# A minibinder against a bacterial folate pathway kinase

The binder covered a patch of bacterial 2-amino-4-hydroxy-6-hydroxymethyldihydropteridine pyrophosphokinase formed by helices, a strand and loops, including the stretch leading to the C-terminus. All structures and outcomes here were computed, and none was tested by experiment.

Target sequence: MSICYIGLGSNLGDSIAYLDNAVDSLRASQAITHLSLSHFYRSKPHGPQNQPDYINAVARFETSIDPHALLSLLQKIENNNDRQRNGERWGARTLDLDLLLYGNMIIDSETLIVPHPYMRERSFVLYPLQELAPDLVFPDGETLANSISRLALDDLELIKRG

Starting binder, 81 residues: QSLLERFRSELGSEAMQEKIREVSRRAEDGDEVAGRIYLSYLRVRALVAALPDDEAARRYEGQFEELKRQLKEYFEELERQ

Computed backbone of the complex, before any changes:
């Protein structure tokens, strides 16, 4: 069993409902146990100016399936949520599920990079992650606290759920 | 006791944690002021955890005291209601 962290995000439609549905799908999976979920956060997009704000969260769980099998499971949940892509890198999405960490593994392949390459630059990942694992140490030895201390306090809001 | 030890002791105290749990709960119910305080708490906790010594801690004493003031004012306002 490995402890895993994933990022959840949505900026199109009823984003809170999409995240809630994704969490329900994760909890229903036989491959996933002991799921914990952060608060939901609103953040401003980093791309085309006319995109809606993102709703973000982080989940922690245990799994016995390998990292690529987990990636495939996450992609299936995304696809079942009627995901739309408009060909832009940061275009609006109904649901994004990102593998952030898989135990202490370092993976660098064509299809999967773990730890997620941009997670340490993203307040909307690190702040919810701190709720779940305040003492987290990344595989390279850097602490989560140190990573957060280098981020500017910015356009992040805790939001009502439900 | 050193300044850094004081910051860590106060942040980890049951009194502080009781207030943070209530602020977290109220933020989830839609209280925007509680939400901003909770976010400030998360930032201060990370900053204090990253501090190497008392000299560094002096630079952040103002932020730590501001968090305490925000919590005090928030709960005092609740008692008036």
């Amino acid at each position: 069993m490995s402890i895993c962290y994933i990022g959840l995000g949505s900026n199109l439609g009823d984003s809170i409902a999409y995240l809630d549905n994704a969490v329900d799908s994760l909890r229903a999976s036989q491959a996933i146990t002991h799921l914990s979920l952060s608060h939901f956060y609103r953040s401003k997009p980093h791309g085309p100016q006319n995109q809606p704000d993102y709703i973000n969260a982080v989940a922690r769980f245990e799994t016995s399936i390998d990292p690529h099998a987990l990636l495939s499971l996450l992609q299936k949940i995304e696809n079942n949520n009627d995901r739309q892509r408009n060909g832009e890198r940061w275009g609006a999405r109904t649901l994004d599920l990102d593998l952030l960490l898989y135990g202490n593994m370092i993976i660098d392949s064509e299809t999967l990079i773990v730890p997620h390459p941009y997670m340490r630059e993203r307040s909307f990942v690190l702040y919810p992650l701190q709720e779940l694992a305040p003492d987290l140490v990344f595989p390279d030895g850097e602490t989560l606290a140190n990573s957060i201390s280098r981020l500017a306090l910015d356009d992040l809001e805790l939001i009502k759920r439900g | 006791q050193s300044l850094l030890e004081r910051f860590r002791s106060e942040l980890g105290s049951e009194a502080m944690q009781e207030k943070i749990r209530e602020v977290s709960r109220r933020a989830e119910d839609g209280d925007e002021v509680a939400g901003r305080i909770y976010l400030s708490y998360l930032r201060v906790r990370a900053l204090v955890a990253a501090l190497p010594d008392d000299e560094a801690a002096r630079r952040y004493e103002g932020q730590f005291e501001e968090l305490k003031r925000q919590l005090k004012e928030y709960f005092e306002e609740l008692e008036r209601q």

In the starting model, the binder's second helix met target His39 through Ser24 and Glu28. Its third helix ran across target Leu156, Leu158, Tyr127 and Gln130 toward Ile148 and Ser149. Each variant was made from, and compared with, the best design so far, called the reference.

## The contact with target Gln130

Binder Arg45 to Ser was predicted to stabilize the complex. From the third helix, arginine had packed against target Gln130 and hydrogen-bonded to it, including to its backbone. Serine kept only a hydrogen bond, but binder Leu39 gained contact with target Leu158, binder Leu42 reached target Glu131, and binder Ser24 added a backbone hydrogen bond with target His39. The shorter side chain may have let the helices settle closer. This variant became the reference.

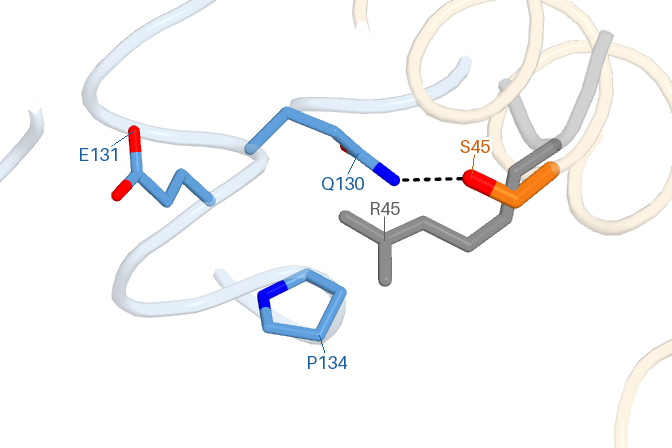
Binder Arg45 (gray) to Ser (orange), with target Gln130, Glu131 and Pro134 (blue). In every panel, a dashed line is a polar contact in that particular model; a bond that most other predictions lack is treated as absent in the text.

## The second helix, its loop and the third helix

Changing binder Gly30 to Gln was expected to reduce affinity. This loop glycine had only grazed target Lys160, and glutamine found no lasting partner. The backbone hydrogen bond between binder Ser24 and target His39 also disappeared, perhaps because the loop needed glycine's conformational freedom to position the preceding helix.

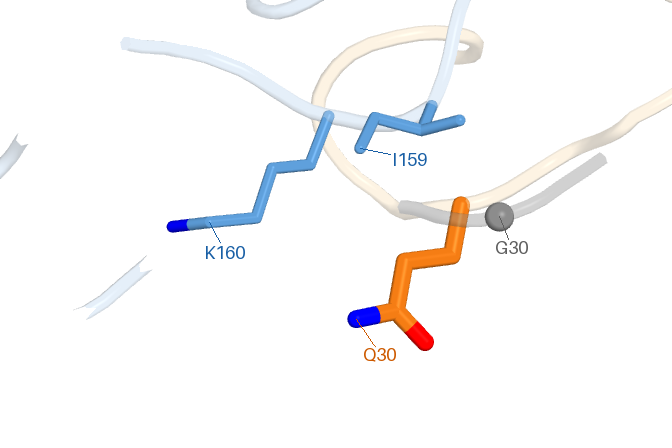
Binder Gly30 to Gln, near target Ile159 and Lys160.

With binder Leu39 changed to Gln, the complex was predicted to be strongly destabilized. The leucine, on the third helix, had nestled among target Tyr41, Tyr127, Leu156, Glu157 and Leu158, whereas the variant could not be placed reliably. A polar amide was probably a poor match for this largely hydrophobic pocket, where it would give up water with little in return.

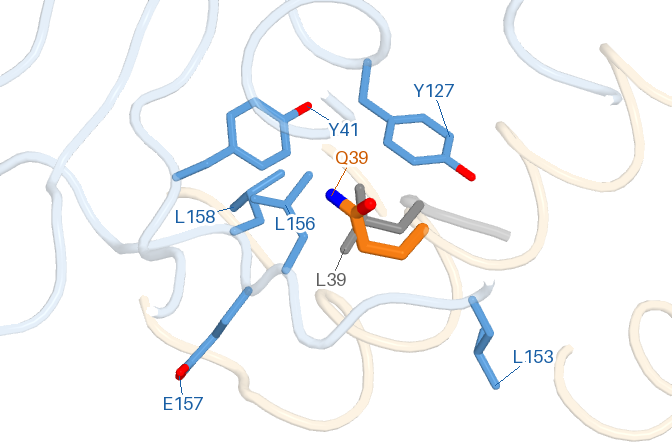
Binder Leu39 to Gln, among target Tyr41, Tyr127, Leu156 and Leu158.

Binder Leu39 to Trp, together with Ala46 to Phe, was expected to reduce affinity sharply. No dependable binding arrangement emerged. Leu39 had occupied the pocket just described, and Ala46 had rested against target Ala145 and Ile148. Both replacements were hydrophobic but much larger, so crowding at either site could have been responsible.

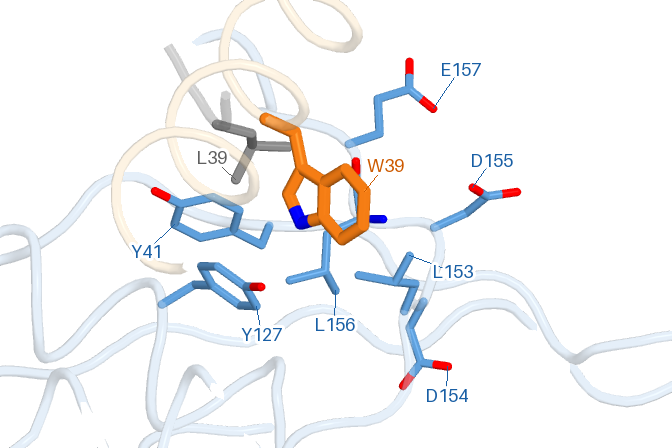
Binder Leu39 to Trp, with target Tyr41, Tyr127, Leu153 and Leu156.

On the second helix, binder Ser24 to Gln with Glu28 to Pro was predicted to destabilize the complex severely. Serine had hydrogen-bonded to target His39 and glutamate had packed against it, but the variant's position was uncertain. Proline can disrupt a helix, and glutamine may have been too long for serine's hydrogen-bond geometry.

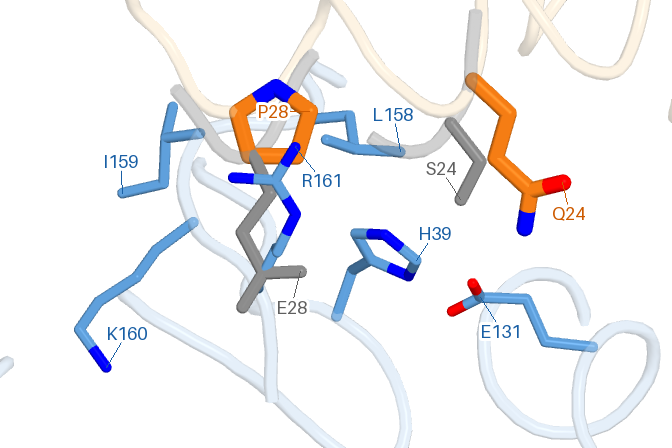
Binder Ser24 to Gln and Glu28 to Pro, near target His39, Leu158 and Arg161.

For binder Ala46 to Lys, a large drop in affinity was expected. The model no longer settled on a convincing complex. Alanine's methyl group had fitted against target Ala145 and Ile148, a close, nonpolar contact that probably left little room for a long, charged side chain.

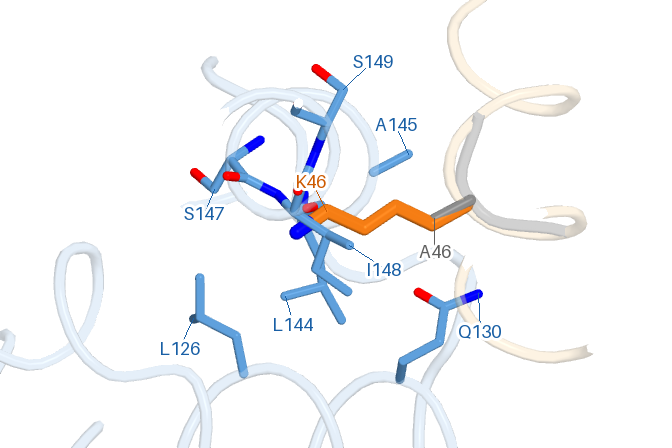
Binder Ala46 to Lys, overlaid on the reference pose beside target Gln130, Ala145 and Ile148.

Pairing binder Ser24 to Gln with Glu28 to Val was predicted to destabilize the complex greatly. Both original residues had engaged target His39, and again no reliable arrangement replaced those contacts. Proline was therefore not needed for such a loss. The shared Gln24 was a suspect, but it was never tried alone, and valine also suits helices poorly.

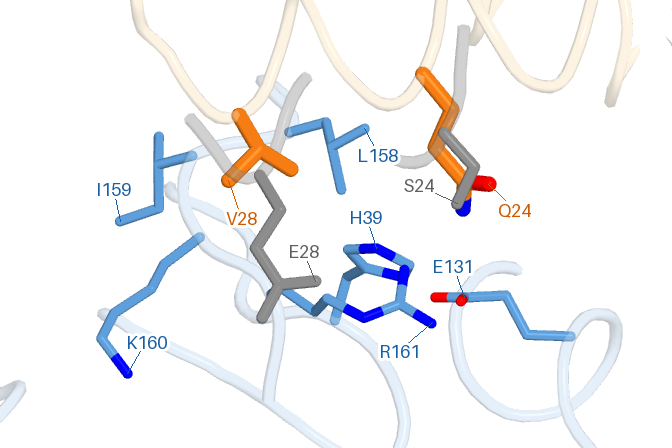
Binder Ser24 to Gln and Glu28 to Val, near target His39, Leu158 and Arg161.

Binder Ala27 to Trp and Gly30 to Tyr were together expected to reduce affinity substantially. Ala27, on the second helix, had packed against target Leu158, while Gly30 had brushed target Lys160. With aromatic rings at both positions, the binder's placement became unreliable. Excess bulk or a strained loop could have explained this.

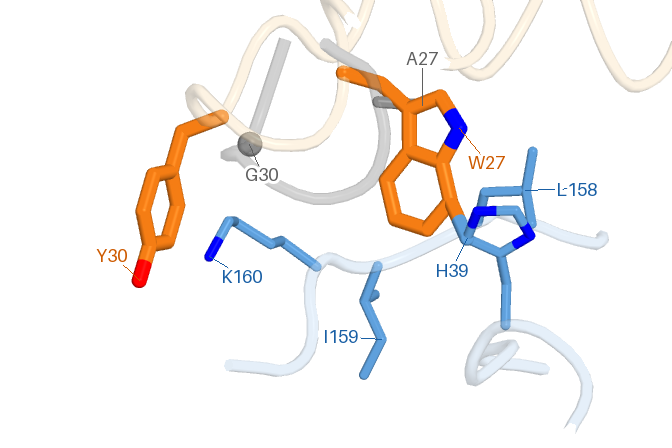
Binder Ala27 to Trp and Gly30 to Tyr, beside target His39, Leu158 and Lys160.

The combination of binder Glu28 to Asp and Leu42 to Ile was predicted to destabilize the complex markedly. The shorter aspartate traded packing on target His39 for glancing contact with it and with target Lys160 and Arg161. Isoleucine, on the third helix, retained leucine's partners, target Tyr127, Gln130 and Glu131, but binder Ser45 lost its hydrogen bond to Gln130. Shorter reach at 28 or branching near the backbone at 42 may have disturbed the fit, although both edits looked conservative.

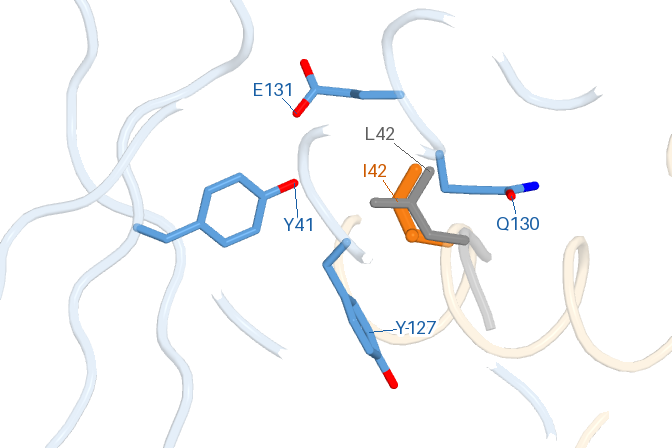
Binder Leu42 to Ile, with target Tyr41, Tyr127, Gln130 and Glu131.

Replacing binder Leu47 with Lys was expected to reduce affinity. Leucine had packed on target Ser149, which lysine hardly reached, and the hydrogen bond from binder Ser45 to target Gln130 was lost. The leucine may have helped hold this part of the third helix against the target.

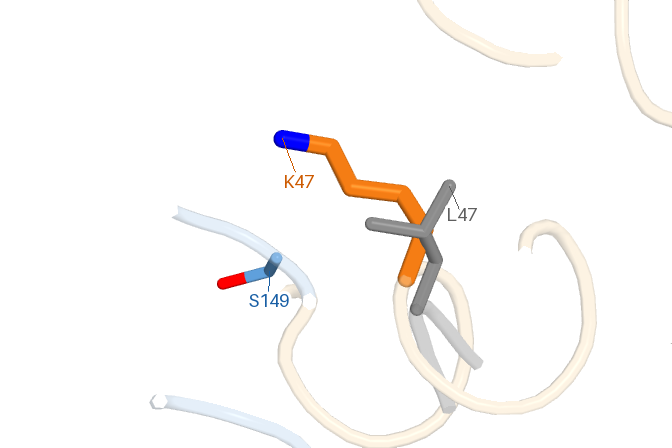
Binder Leu47 to Lys, next to target Ser149.

## The target's C-terminus and central patch

Binder Glu28 to Tyr, accompanied by Ala49 to Asp, was predicted to stabilize the complex. Tyr28 kept the packing on target His39 and extended it to target Arg161 and Gly162, with which it also formed backbone-to-backbone hydrogen bonds. On the third helix, Ala49 had lightly touched target Ala145, whereas Asp49 sat near the like charge of target Asp135. The new contacts at the C-terminus seemed the likelier source of the gain, though the edits came together. Both were carried into the new reference.

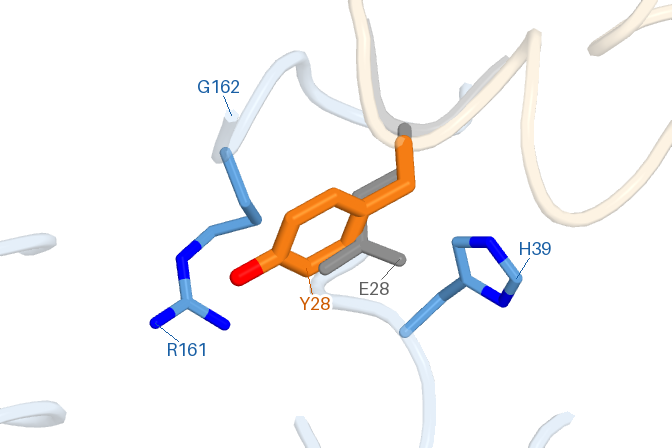
Binder Glu28 to Tyr, with target His39, Arg161 and Gly162.

When binder Leu42 became His and Arg43 became Ile, affinity was expected to fall steeply. Leu42 had lain across target Tyr127, Gln130 and Glu131. Arg43 had hydrogen-bonded to target Tyr127 and packed against it and target Leu153. The variant had no well-defined position on the target, plausibly because histidine made a nonpolar contact more polar, isoleucine lacked arginine's reach and hydrogen-bond donors, or both.

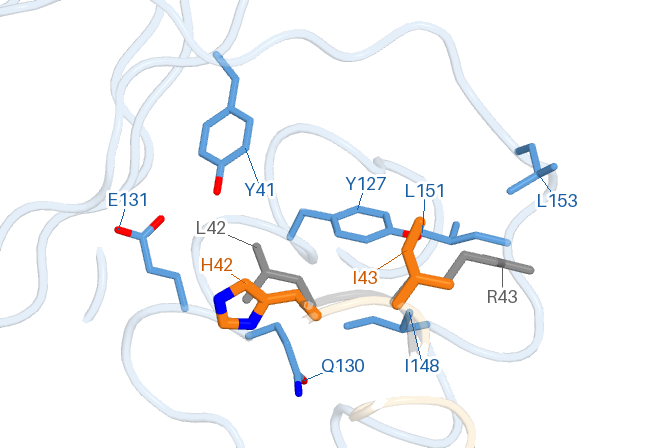
Binder Leu42 to His and Arg43 to Ile, overlaid on the reference pose with target Tyr127, Gln130, Glu131 and Leu153.

Binder Tyr28 to Lys plus Arg43 to Lys was predicted to destabilize the complex. Lys28 kept a backbone hydrogen bond with target Arg161, but lost the ring's packing and brought a positive charge close to that arginine. Lys43 still packed on target Tyr127, without the hydrogen bond or the contact with target Leu153. Binder Leu39 also shifted its packing from target Tyr41 to Tyr127. Either lysine could have contributed to the loss.

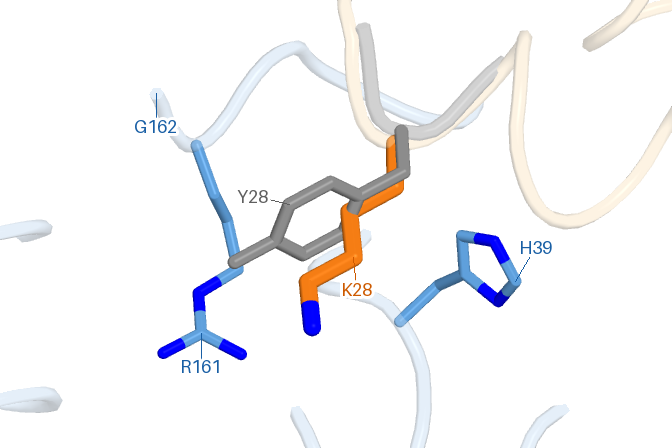
Binder Tyr28 to Lys, with target His39, Arg161 and Gly162.

For binder Tyr38 to Phe with Leu39 to Ser, the expected result was a major reduction in affinity. Tyr38 had packed on target His39, Glu131 and Leu158, and Leu39 on target Tyr41 and the Leu156 to Leu158 stretch. The variant could not be positioned with confidence. A small, polar serine probably left the pocket underfilled, consistent with the other losses on replacing Leu39, so the value of Tyr38's hydroxyl remained unknown.

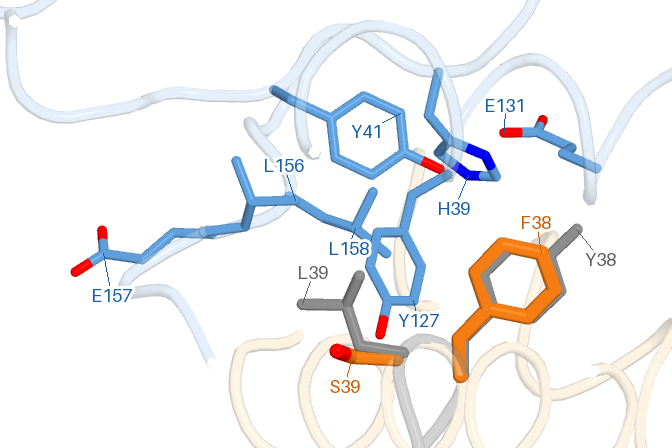
Binder Tyr38 to Phe and Leu39 to Ser, overlaid on the reference pose with target His39, Tyr41, Glu131, Leu156 and Leu158.

## The edges of the interface

Binder Val44 to Ile, with Asp49 returned to Ala, was expected to enhance affinity. Alanine regained its light contact with target Ala145 and removed the negative charge near target Asp135. Neither valine nor isoleucine at 44, on the third helix, made steady contact with the target. Relief of charge repulsion was a plausible explanation, although an effect of Ile44 within the binder could not be excluded. This variant became the reference.

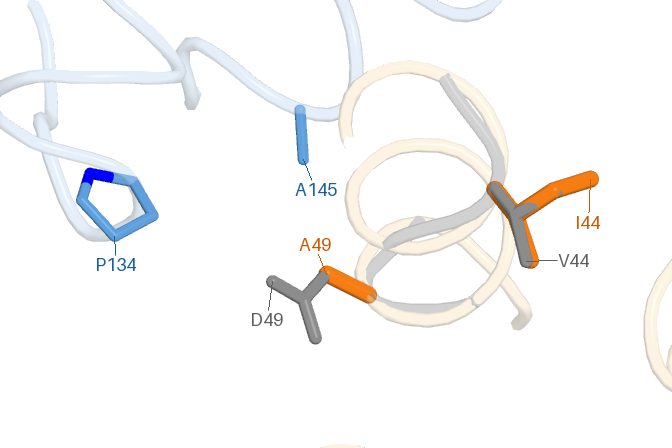
Binder Val44 to Ile and Asp49 to Ala, with target Pro134 and Ala145.

Binder Tyr28 to Leu was predicted to destabilize the complex considerably. Leucine packed on target His39, Ile159 and Lys160, but lost the packing and backbone hydrogen bonds with target Arg161 and Gly162. Binder Tyr38 also lost contact with target His39, and binder Ser45 its hydrogen bond to target Gln130. This single edit suggested that hydrophobicity was not enough, and that tyrosine's broad ring helped hold the target's tail in place for backbone pairing.

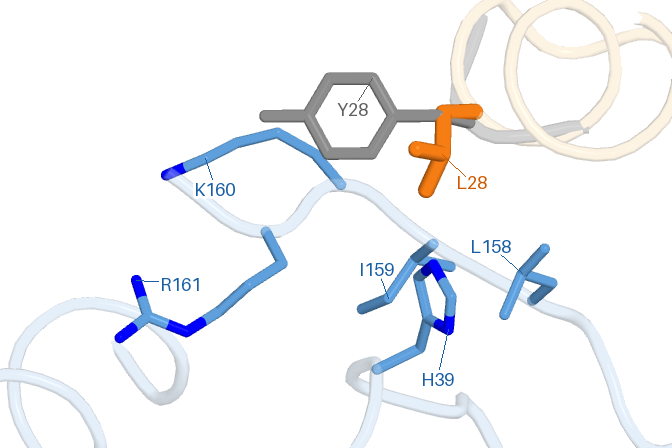
Binder Tyr28 to Leu, with the earlier binder overlaid on the new pose near target His39, Ile159, Lys160 and Arg161.

## What this surface favored

The best design carried Glu28 to Tyr, Val44 to Ile and Arg45 to Ser. It was expected to have much higher affinity than the starting binder, and its interface was modelled with confidence.

Final binder: QSLLERFRSELGSEAMQEKIREVSRRAYDGDEVAGRIYLSYLRISALVAALPDDEAARRYEGQFEELKRQLKEYFEELERQ

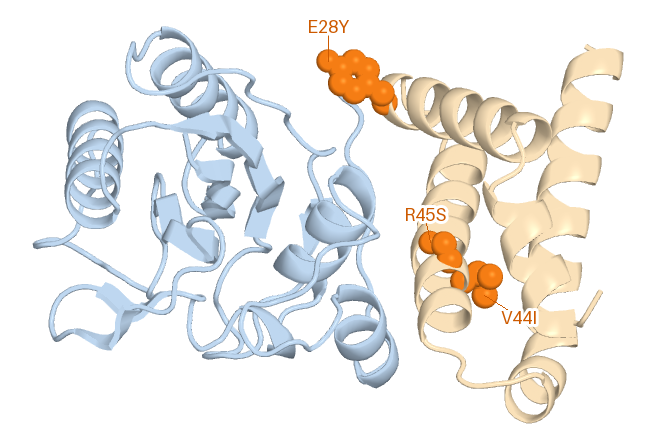
The final complex, with the target pale blue, the binder pale orange and the side chains that differ from the start as orange spheres.

The predictions favored a medium-sized hydrophobic side chain, leucine, at binder position 39, in the pocket beside target Tyr41, Leu156 and Leu158. They favored tyrosine at binder 28, against target His39 and the C-terminus, and a small hydrogen-bonding serine at binder 45, facing target Gln130. Binder Ala46 suited the close approach to target Ala145 and Ile148, Leu47 suited target Ser149, and Gly30 suited the binder's loop.

Binder Ser24, Ala27, Tyr38, Leu42 and Arg43 were changed only in pairs, so the case for keeping them was less direct. They supplied hydrogen bonds to target His39 and Tyr127, and packing across target Gln130, Glu131 and Leu158.

The predictions disfavored glutamine at binder 39, lysine at 46 or 47, and leucine at 28. More tentatively, they argued against bulky rings at 27, 39 or 46, and against placing like charges beside target Arg161 or Asp135.